Side-chain requirements for a minibinder against a Paenibacillus NUDIX hydrolase

The starting design is a 66-residue minibinder that lays its first and third helices against a NUDIX hydrolase from Paenibacillus.

Target sequence: MQTRAVKVVAIHNNKLVIVKQFREGKRKFTYELPGGRIEHAEQPRQGALRELSEETGLIAGSLKELGTYRVANNPVVVTLYFTDHIIRQQQQHLDNDEQIYVLYVNVDDALKYVGNGTWPDVRLGIGLILARAKGLI

Starting binder sequence: SDLSEAIEILDEAMEKVLENKGSKQEKIDAVIEFFKKPVSKRNSPIVQKLLKKFGEAMIEILAAKQ

The predicted pose of the binder on its target:
């Protein structure tokens, strides 16, 4: 059974939205795109909107699909989205065991941190590369 | 799909960059060589075009000024 996940490259007020999250399995904070696992009956677009809202409070009016692919050596399929159409902001809705801080980062700085390995999350790198290749950032 | 195949190859390239302990230029050179390789007979012209775009974007990101 494949796990389905979503990630969103979100631009709000010309800043990239990054979630700083404590990952108990890694025992450290990570810097990632907003997103997560989707429910088995949930469509990927619906899951992306839900995860973005829950983790960051941001409500997107539209999403552009960047692509879907199977992660190497892992039973995970990831769909990546882009949005620069945030229409509303509200409070985060986190589970009791989540520690998630929202960062708004200059896009050029985020590209630098990805490029020099400071932010090594694979999906973050993939999302930024896809968005850049499409001229969206 | 061709897009999915190209992104899977990009994921492999990203994993290799993260494993690379070299200088910025050594990482860039490794990416250039990775995307020059004939990766499989399944690489359609559409996949090759996508890989060119992804490789250029990846190099641009790796070369980003401090």
């Amino acid at each position: 059974m494949q796990t389905r996940a979503v990630k969103v490259v979100a631009i709000h007020n010309n800043k990239l939205v990054i979630v700083k999250q404590f990952r108990e399995g890694k025992r450290k904070f990570t810097y990632e795109l907003p997103g997560g696992r989707i429910e088995h009956a949930e469509q990927p677009r619906q899951g992306a909107l839900r995860e973005l809202s829950e983790e960051t409070g941001l409500i997107a009016g539209s999403l552009k699909e960047l692509g879907t692919y199977r992660v190497a050596n892992n039973p995970v399929v990831v769909t990546l989205y882009f949005t620069d159409h945030i229409i509303r902001q509200q409070q985060q809705h986190l589970d009791n065991d989540e520690q998630i801080y929202v960062l708004y980062v200059n896009v050029d700085d985020a590209l630098k941190y990805v490029g020099n390995g400071t932010w090594p999350d694979v999906r973050l790198g993939i999302g930024l590369i896809l968005a850049r290749a499409k001229g969206l950032i | 799909s061709d897009l999915s195949e190209a992104i899977e190859i990009l994921d492999e390239a990203m994993e290799k960059v993260l494993e690379n302990k070299g200088s910025k230029q050594e990482k860039i050179d490794a990416v250039i060589e990775f995307f020059k390789k004939p990766v499989s007979k399944r690489n359609s012209p559409i996949v090759q075009k996508l890989l060119k775009k992804f490789g250029e974007a990846m190099i641009e990101i790796l070369a980003a000024k401090q």

All structures and effects on binding described here are computed predictions, not measurements.

On binder helix 1, Ser4 hydrogen-bonds to the backbone of target Thr68, while Ile7, Glu8 and Asp11 gather around target Tyr69 on the same strand. Binder Leu10, Met14 and Leu18 cover a largely nonpolar stretch from target Pro120 to Ile129. On helix 3, Phe54, Met58 and Ile61 extend the hydrophobic contact, and Glu60 forms a salt bridge with target Arg132. Each mutant is made from and compared with the incumbent, the best design so far. Substitutions always refer to the binder.

Due to E60H, the predicted interaction is greatly undermined. Glu60 pairs with target Arg132, whereas the histidine makes no lasting contact with the target. A shorter, mostly neutral side chain is probably a poor partner for arginine, and a new contact between binder Gln66 and target Asn116 does not compensate.

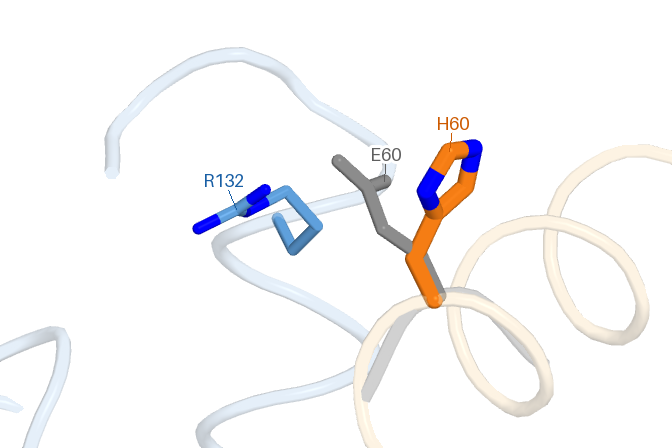
E60H is shown beside target Arg132, with the old side chain in gray, the new one in orange and the target residue in blue. Dashes in these pictures mark polar contacts in a single prediction; the text counts only contacts that most of the models share.

Scoring of E60M against the target places its predicted binding below the incumbent's. Methionine only grazes target Arg132, and binder Gln66 again reaches target Asn116. The flexible chain can approach the arginine but offers it no negative charge, which suggests that the missing salt bridge is the cost.

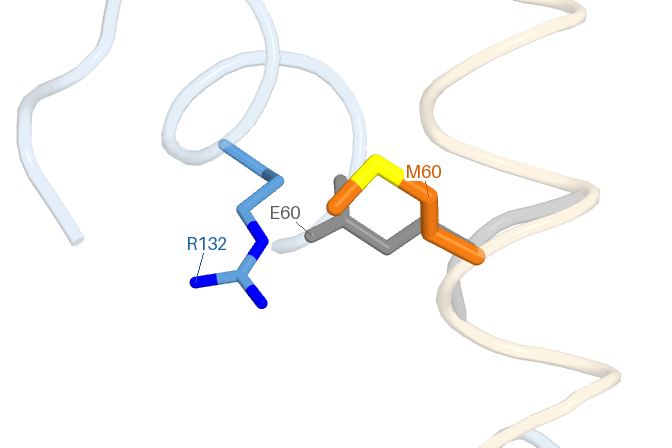
E60M is shown beside target Arg132.

The main finding for I61H+A64Q is that it sharply weakens the modelled interaction. In the incumbent, Ile61 sits against target Leu111, Leu128 and Ile129, while Ala64, in the loop after helix 3, brushes target Leu111 and Lys112. The mutant cannot be placed reliably on the target. A polar ring among aliphatic side chains is a plausible cause, but the two substitutions are not separated.

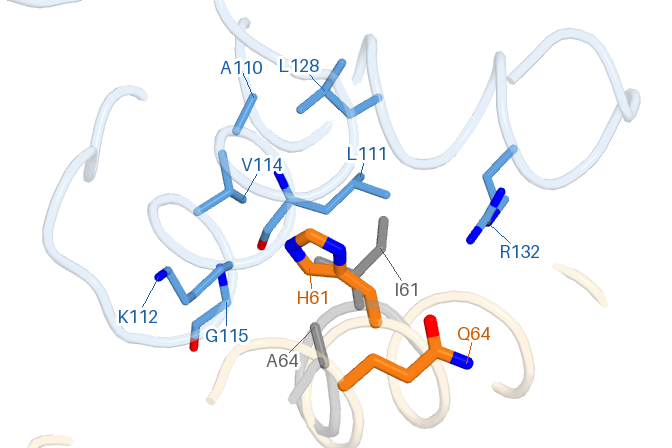
I61H+A64Q is laid onto the incumbent's pose near target Leu111, Lys112 and Leu128.

For I7N+K65E, the computed binding call is much weaker than for the incumbent. Ile7 lies against target Gly67, Tyr69 and Leu130, and Lys65 makes only glancing contact with target Lys112. The mutant has no dependable binding position. It both makes a hydrophobic contact polar and reverses a peripheral charge, and this comparison alone cannot apportion the loss.

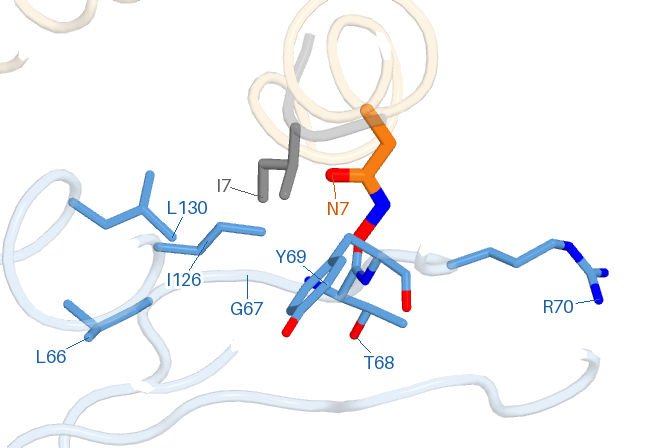
I7N is shown with target Gly67, Tyr69 and Leu130.

With E8D, the modelled interaction is severely undermined. Glu8 rests against target Tyr69, and with aspartate in its place the binder's position becomes uncertain. The charge is unchanged and the chain is one methylene shorter, so reach may matter here, as may aspartate's lower tendency to form a helix.

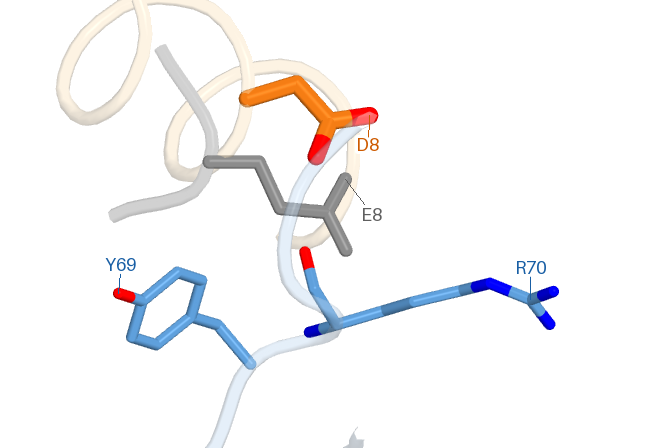
E8D is laid onto the incumbent's pose beside target Tyr69 and Arg70.

Scoring places R42Q+F54Y about level with the incumbent in predicted binding. Loop position 42 has no persistent target contact as either arginine or glutamine. Tyr54 meets target Leu130 and Ala133 just as Phe54 does, so the shared aromatic ring appears to do the same job. Neither substitution is carried forward.

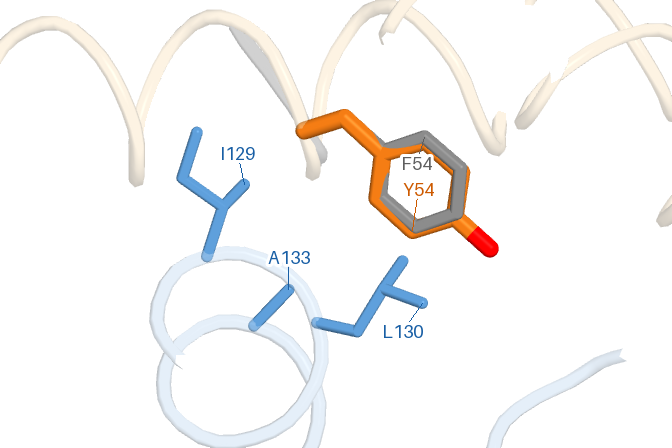
F54Y is shown with target Ile129, Leu130 and Ala133.

The key point about E60K+I61V is that it is expected to weaken the interaction greatly. Lys60 gives up the salt bridge and only skims the like-charged target Arg132. The smaller Val61 keeps target Leu111 and adds Val114, but loses Leu128 and Ile129. On helix 1, binder Asp11 also loses its hydrogen bond to target Tyr69 and its salt bridge with target Arg123. Charge reversal and reduced bulk may both contribute.

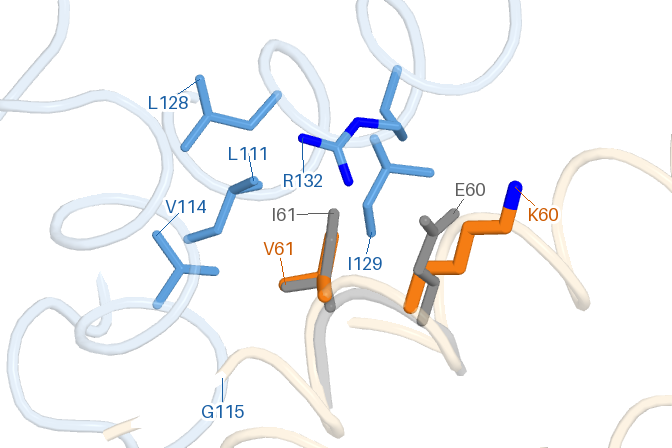
E60K+I61V is shown with target Leu111, Val114, Leu128, Ile129 and Arg132.

For L18H, the predicted binding is weakened relative to the incumbent. Like leucine, the histidine contacts Pro120 in a target loop, and it adds a hydrogen bond to that residue's backbone. However, binder Asp11 loses its hydrogen bond to target Tyr69, and binder Met14 parts from target Val122. The new bond apparently does not repay the disturbance along helix 1.

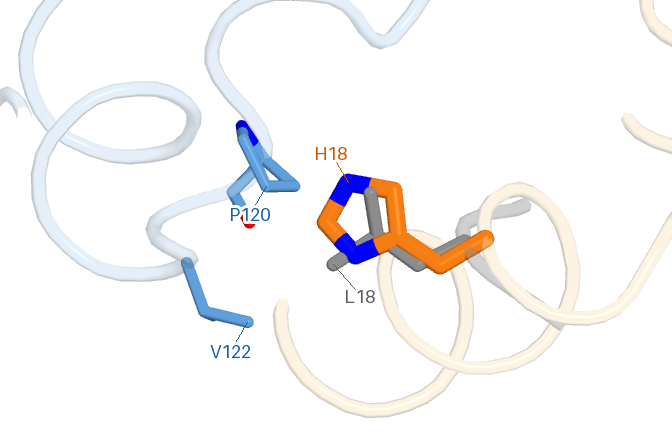
L18H is shown with target Pro120 and Val122.

Due to K24R+M58V, the computed interaction is strongly undermined. Position 24, on helix 2, has no stable target contact before or after. Val58 retains methionine's contact with target Ile129, but its neighbors rearrange. Binder Met14 trades target Val122 and Gly125 for Ile129, binder Ile61 loses target Leu128, and binder Lys53 gains a hydrogen bond to the backbone of target Ala133. The short, branched valine may leave space that distorts the packing, although its effect is not isolated.

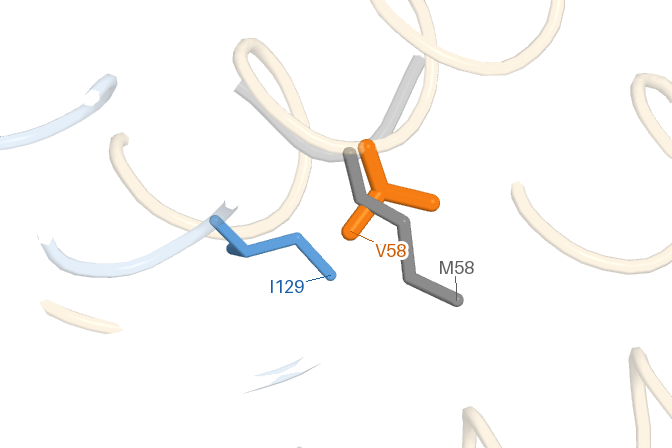
M58V is shown beside target Ile129.

Scoring of M14H places its predicted binding far below the incumbent's. Histidine touches the same target residues as methionine, namely Val122, Gly125 and Ile126. Binder Leu10 gains target Leu130, but the hydrogen bond from binder Asp11 to target Tyr69 disappears, and binder Leu18 and Ile61 lose target Pro120 and Leu128, respectively. A rigid, polar ring probably fits this nonpolar surface less well than a pliable chain.

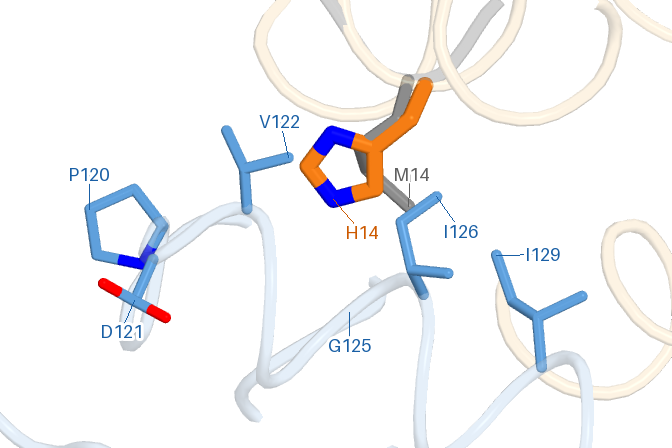
M14H is shown with target Val122, Gly125 and Ile126.

The finding for L10K is that it greatly weakens the predicted interaction. Leu10 lies against target Ile126 and Ile129, and the lysine mutant yields no trustworthy arrangement of the complex. The likely reason is the cost of burying a charge against hydrophobic side chains.

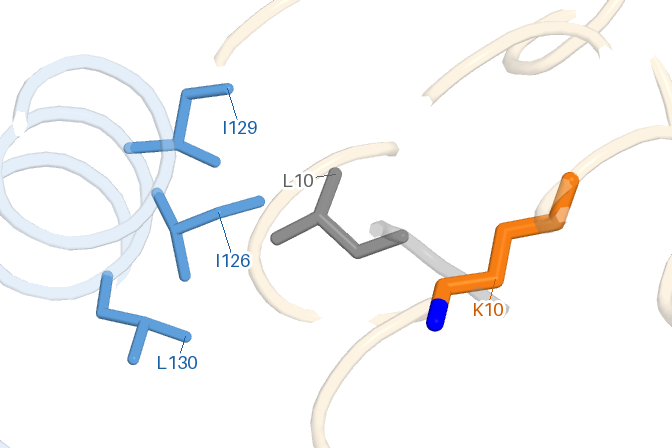
L10K is laid onto the incumbent's pose near target Ile126, Ile129 and Leu130.

For D11W+E60R, the computed binding call is weaker than for the incumbent. Trp11 spreads over target Tyr69, Val71, Val122 and Arg123, but gives up aspartate's hydrogen bond to Tyr69 and salt bridge with Arg123. Arg60 puts a positive charge near target Arg132, and binder Lys53 gains a hydrogen bond to the backbone of target Ala133. The added packing may partly offset the poorer electrostatics, but the effect of tryptophan alone is unknown.

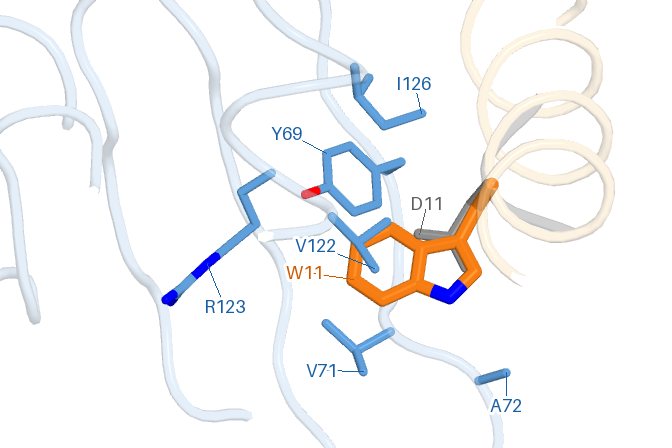
D11W is shown with target Tyr69, Val71, Val122 and Arg123.

With K27M+L62M, the predicted interaction is heavily undermined. In the incumbent, Lys27 on helix 2 lightly touches target Asn116, and Leu62 on helix 3 covers target Gly115. The mutant's placement is unreliable, and these modest contacts do not explain so large a loss.

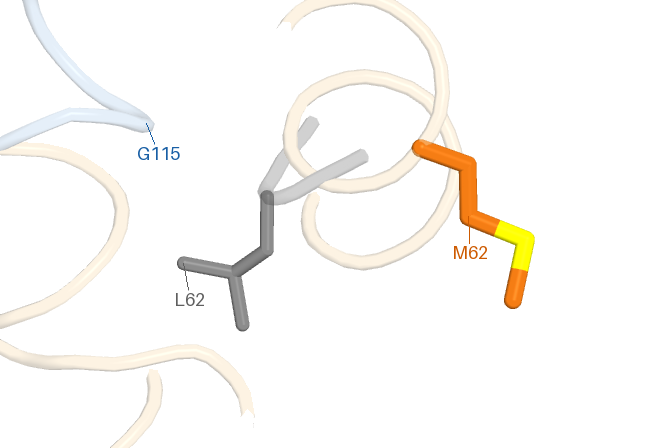
L62M is laid onto the incumbent's pose beside target Gly115.

Scoring of I7N alone puts its expected binding far below the incumbent's. Isoleucine spans target Gly67, Tyr69 and Leu130, whereas asparagine leaves the complex without a well-defined geometry. This substitution is therefore damaging even without K65E, probably because a polar amide cannot replace hydrophobic packing between the target's strand and helix.

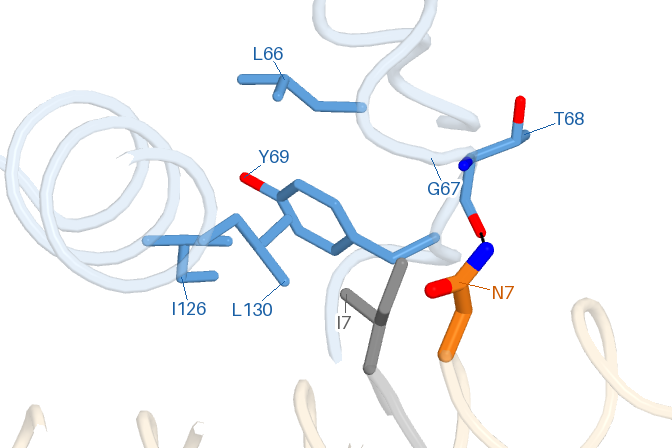
I7N is shown with target Gly67, Tyr69, Ile126 and Leu130.

The key point about I61M is that it strengthens the predicted interaction. Met61 keeps target Leu111 and Ile129, gives up Leu128, and adds Val114 and Gly115. Elsewhere, binder Leu10 gains target Leu130, binder Glu15 meets target Val122, and binder Lys27 hydrogen-bonds to the backbone of target Gly115, while binder Ala57 leaves target Ala133. A longer, unbranched nonpolar chain seems to follow this surface better. The mutant becomes the incumbent.

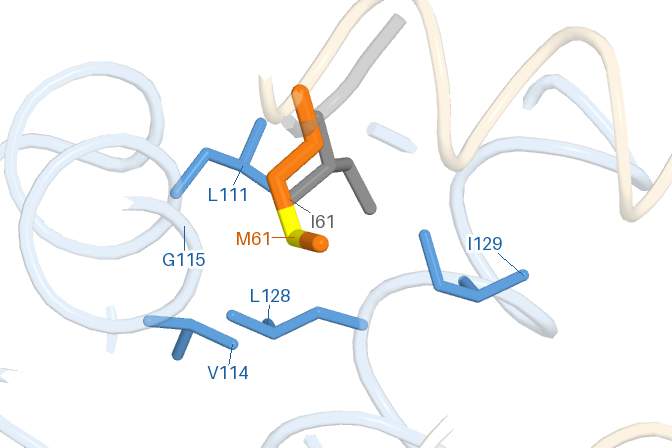
I61M is shown with target Leu111, Val114, Gly115, Leu128 and Ile129.

For D11E+A64L, predicted binding is improved relative to the incumbent carrying Met61. Glu11 keeps aspartate's contacts with target Tyr69 and Ile126, and exchanges the salt bridge with target Arg123 for a hydrogen bond to the backbone of target Ala72. Ala64 has no lasting contact in this incumbent, whereas Leu64 lies against target Asp108, Leu111 and Lys112. New hydrogen bonds join binder Glu8 to the backbone of target Arg70 and binder Gln66 to target Asn116, although binder Met14 loses target Ile126. Extra reach at either position could explain the gain, and both substitutions are carried forward.

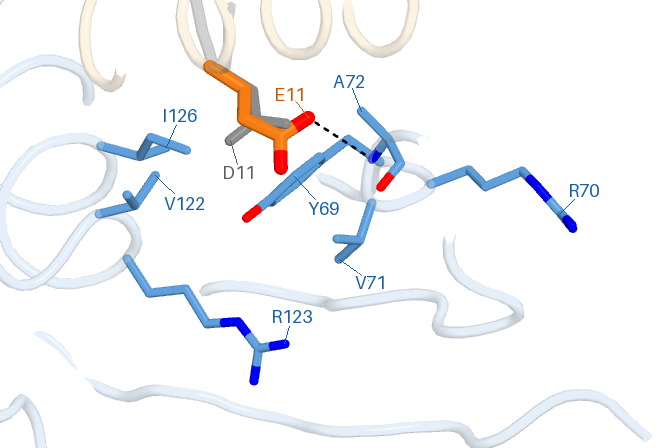
D11E is shown with target Tyr69, Ala72, Arg123 and Ile126.

The best design overall is D11E+I61M+A64L, which has a confidently modelled interface and far better predicted binding than the start.

Final binder sequence: SDLSEAIEILEEAMEKVLENKGSKQEKIDAVIEFFKKPVSKRNSPIVQKLLKKFGEAMIEMLALKQ

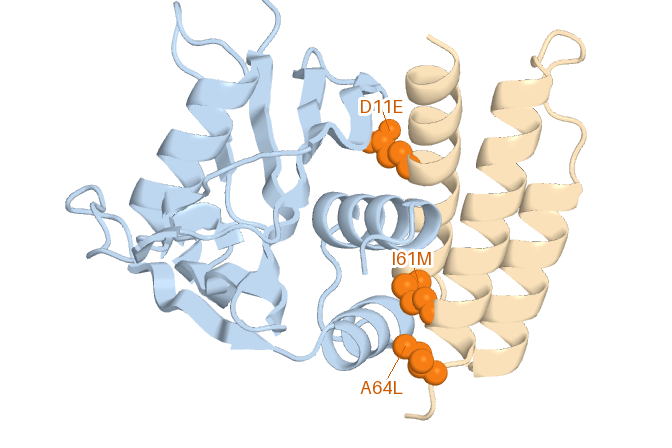
The final complex is shown with the target in pale blue, the binder in pale orange and the side chains that differ from the start as orange spheres.

Against this target, the predictions favor a continuous nonpolar face built from binder Ile7, Leu10, Met14 and Leu18 on helix 1 and Phe54, Met58 and Met61 on helix 3. Methionine is preferred to isoleucine at position 61, where it lies along target Leu111, Val114, Gly115 and Ile129. Position 54 appears to accept tyrosine as well as phenylalanine. The evidence for keeping Met58 and Leu62 comes only from paired substitutions.

Around that face, the predictions favor glutamate over aspartate at binder position 8, beside target Tyr69, and favor Glu11 and Leu64 as a pair. Glutamate is also preferred at position 60 in the starting design, although its salt bridge with target Arg132 is not among the final contacts. They disfavor polar or charged replacements at positions 7, 10, 14 and 18, even one that adds a hydrogen bond. With less certainty, they also argue against valine at position 58, valine or histidine at position 61, and a positive charge facing target Arg132.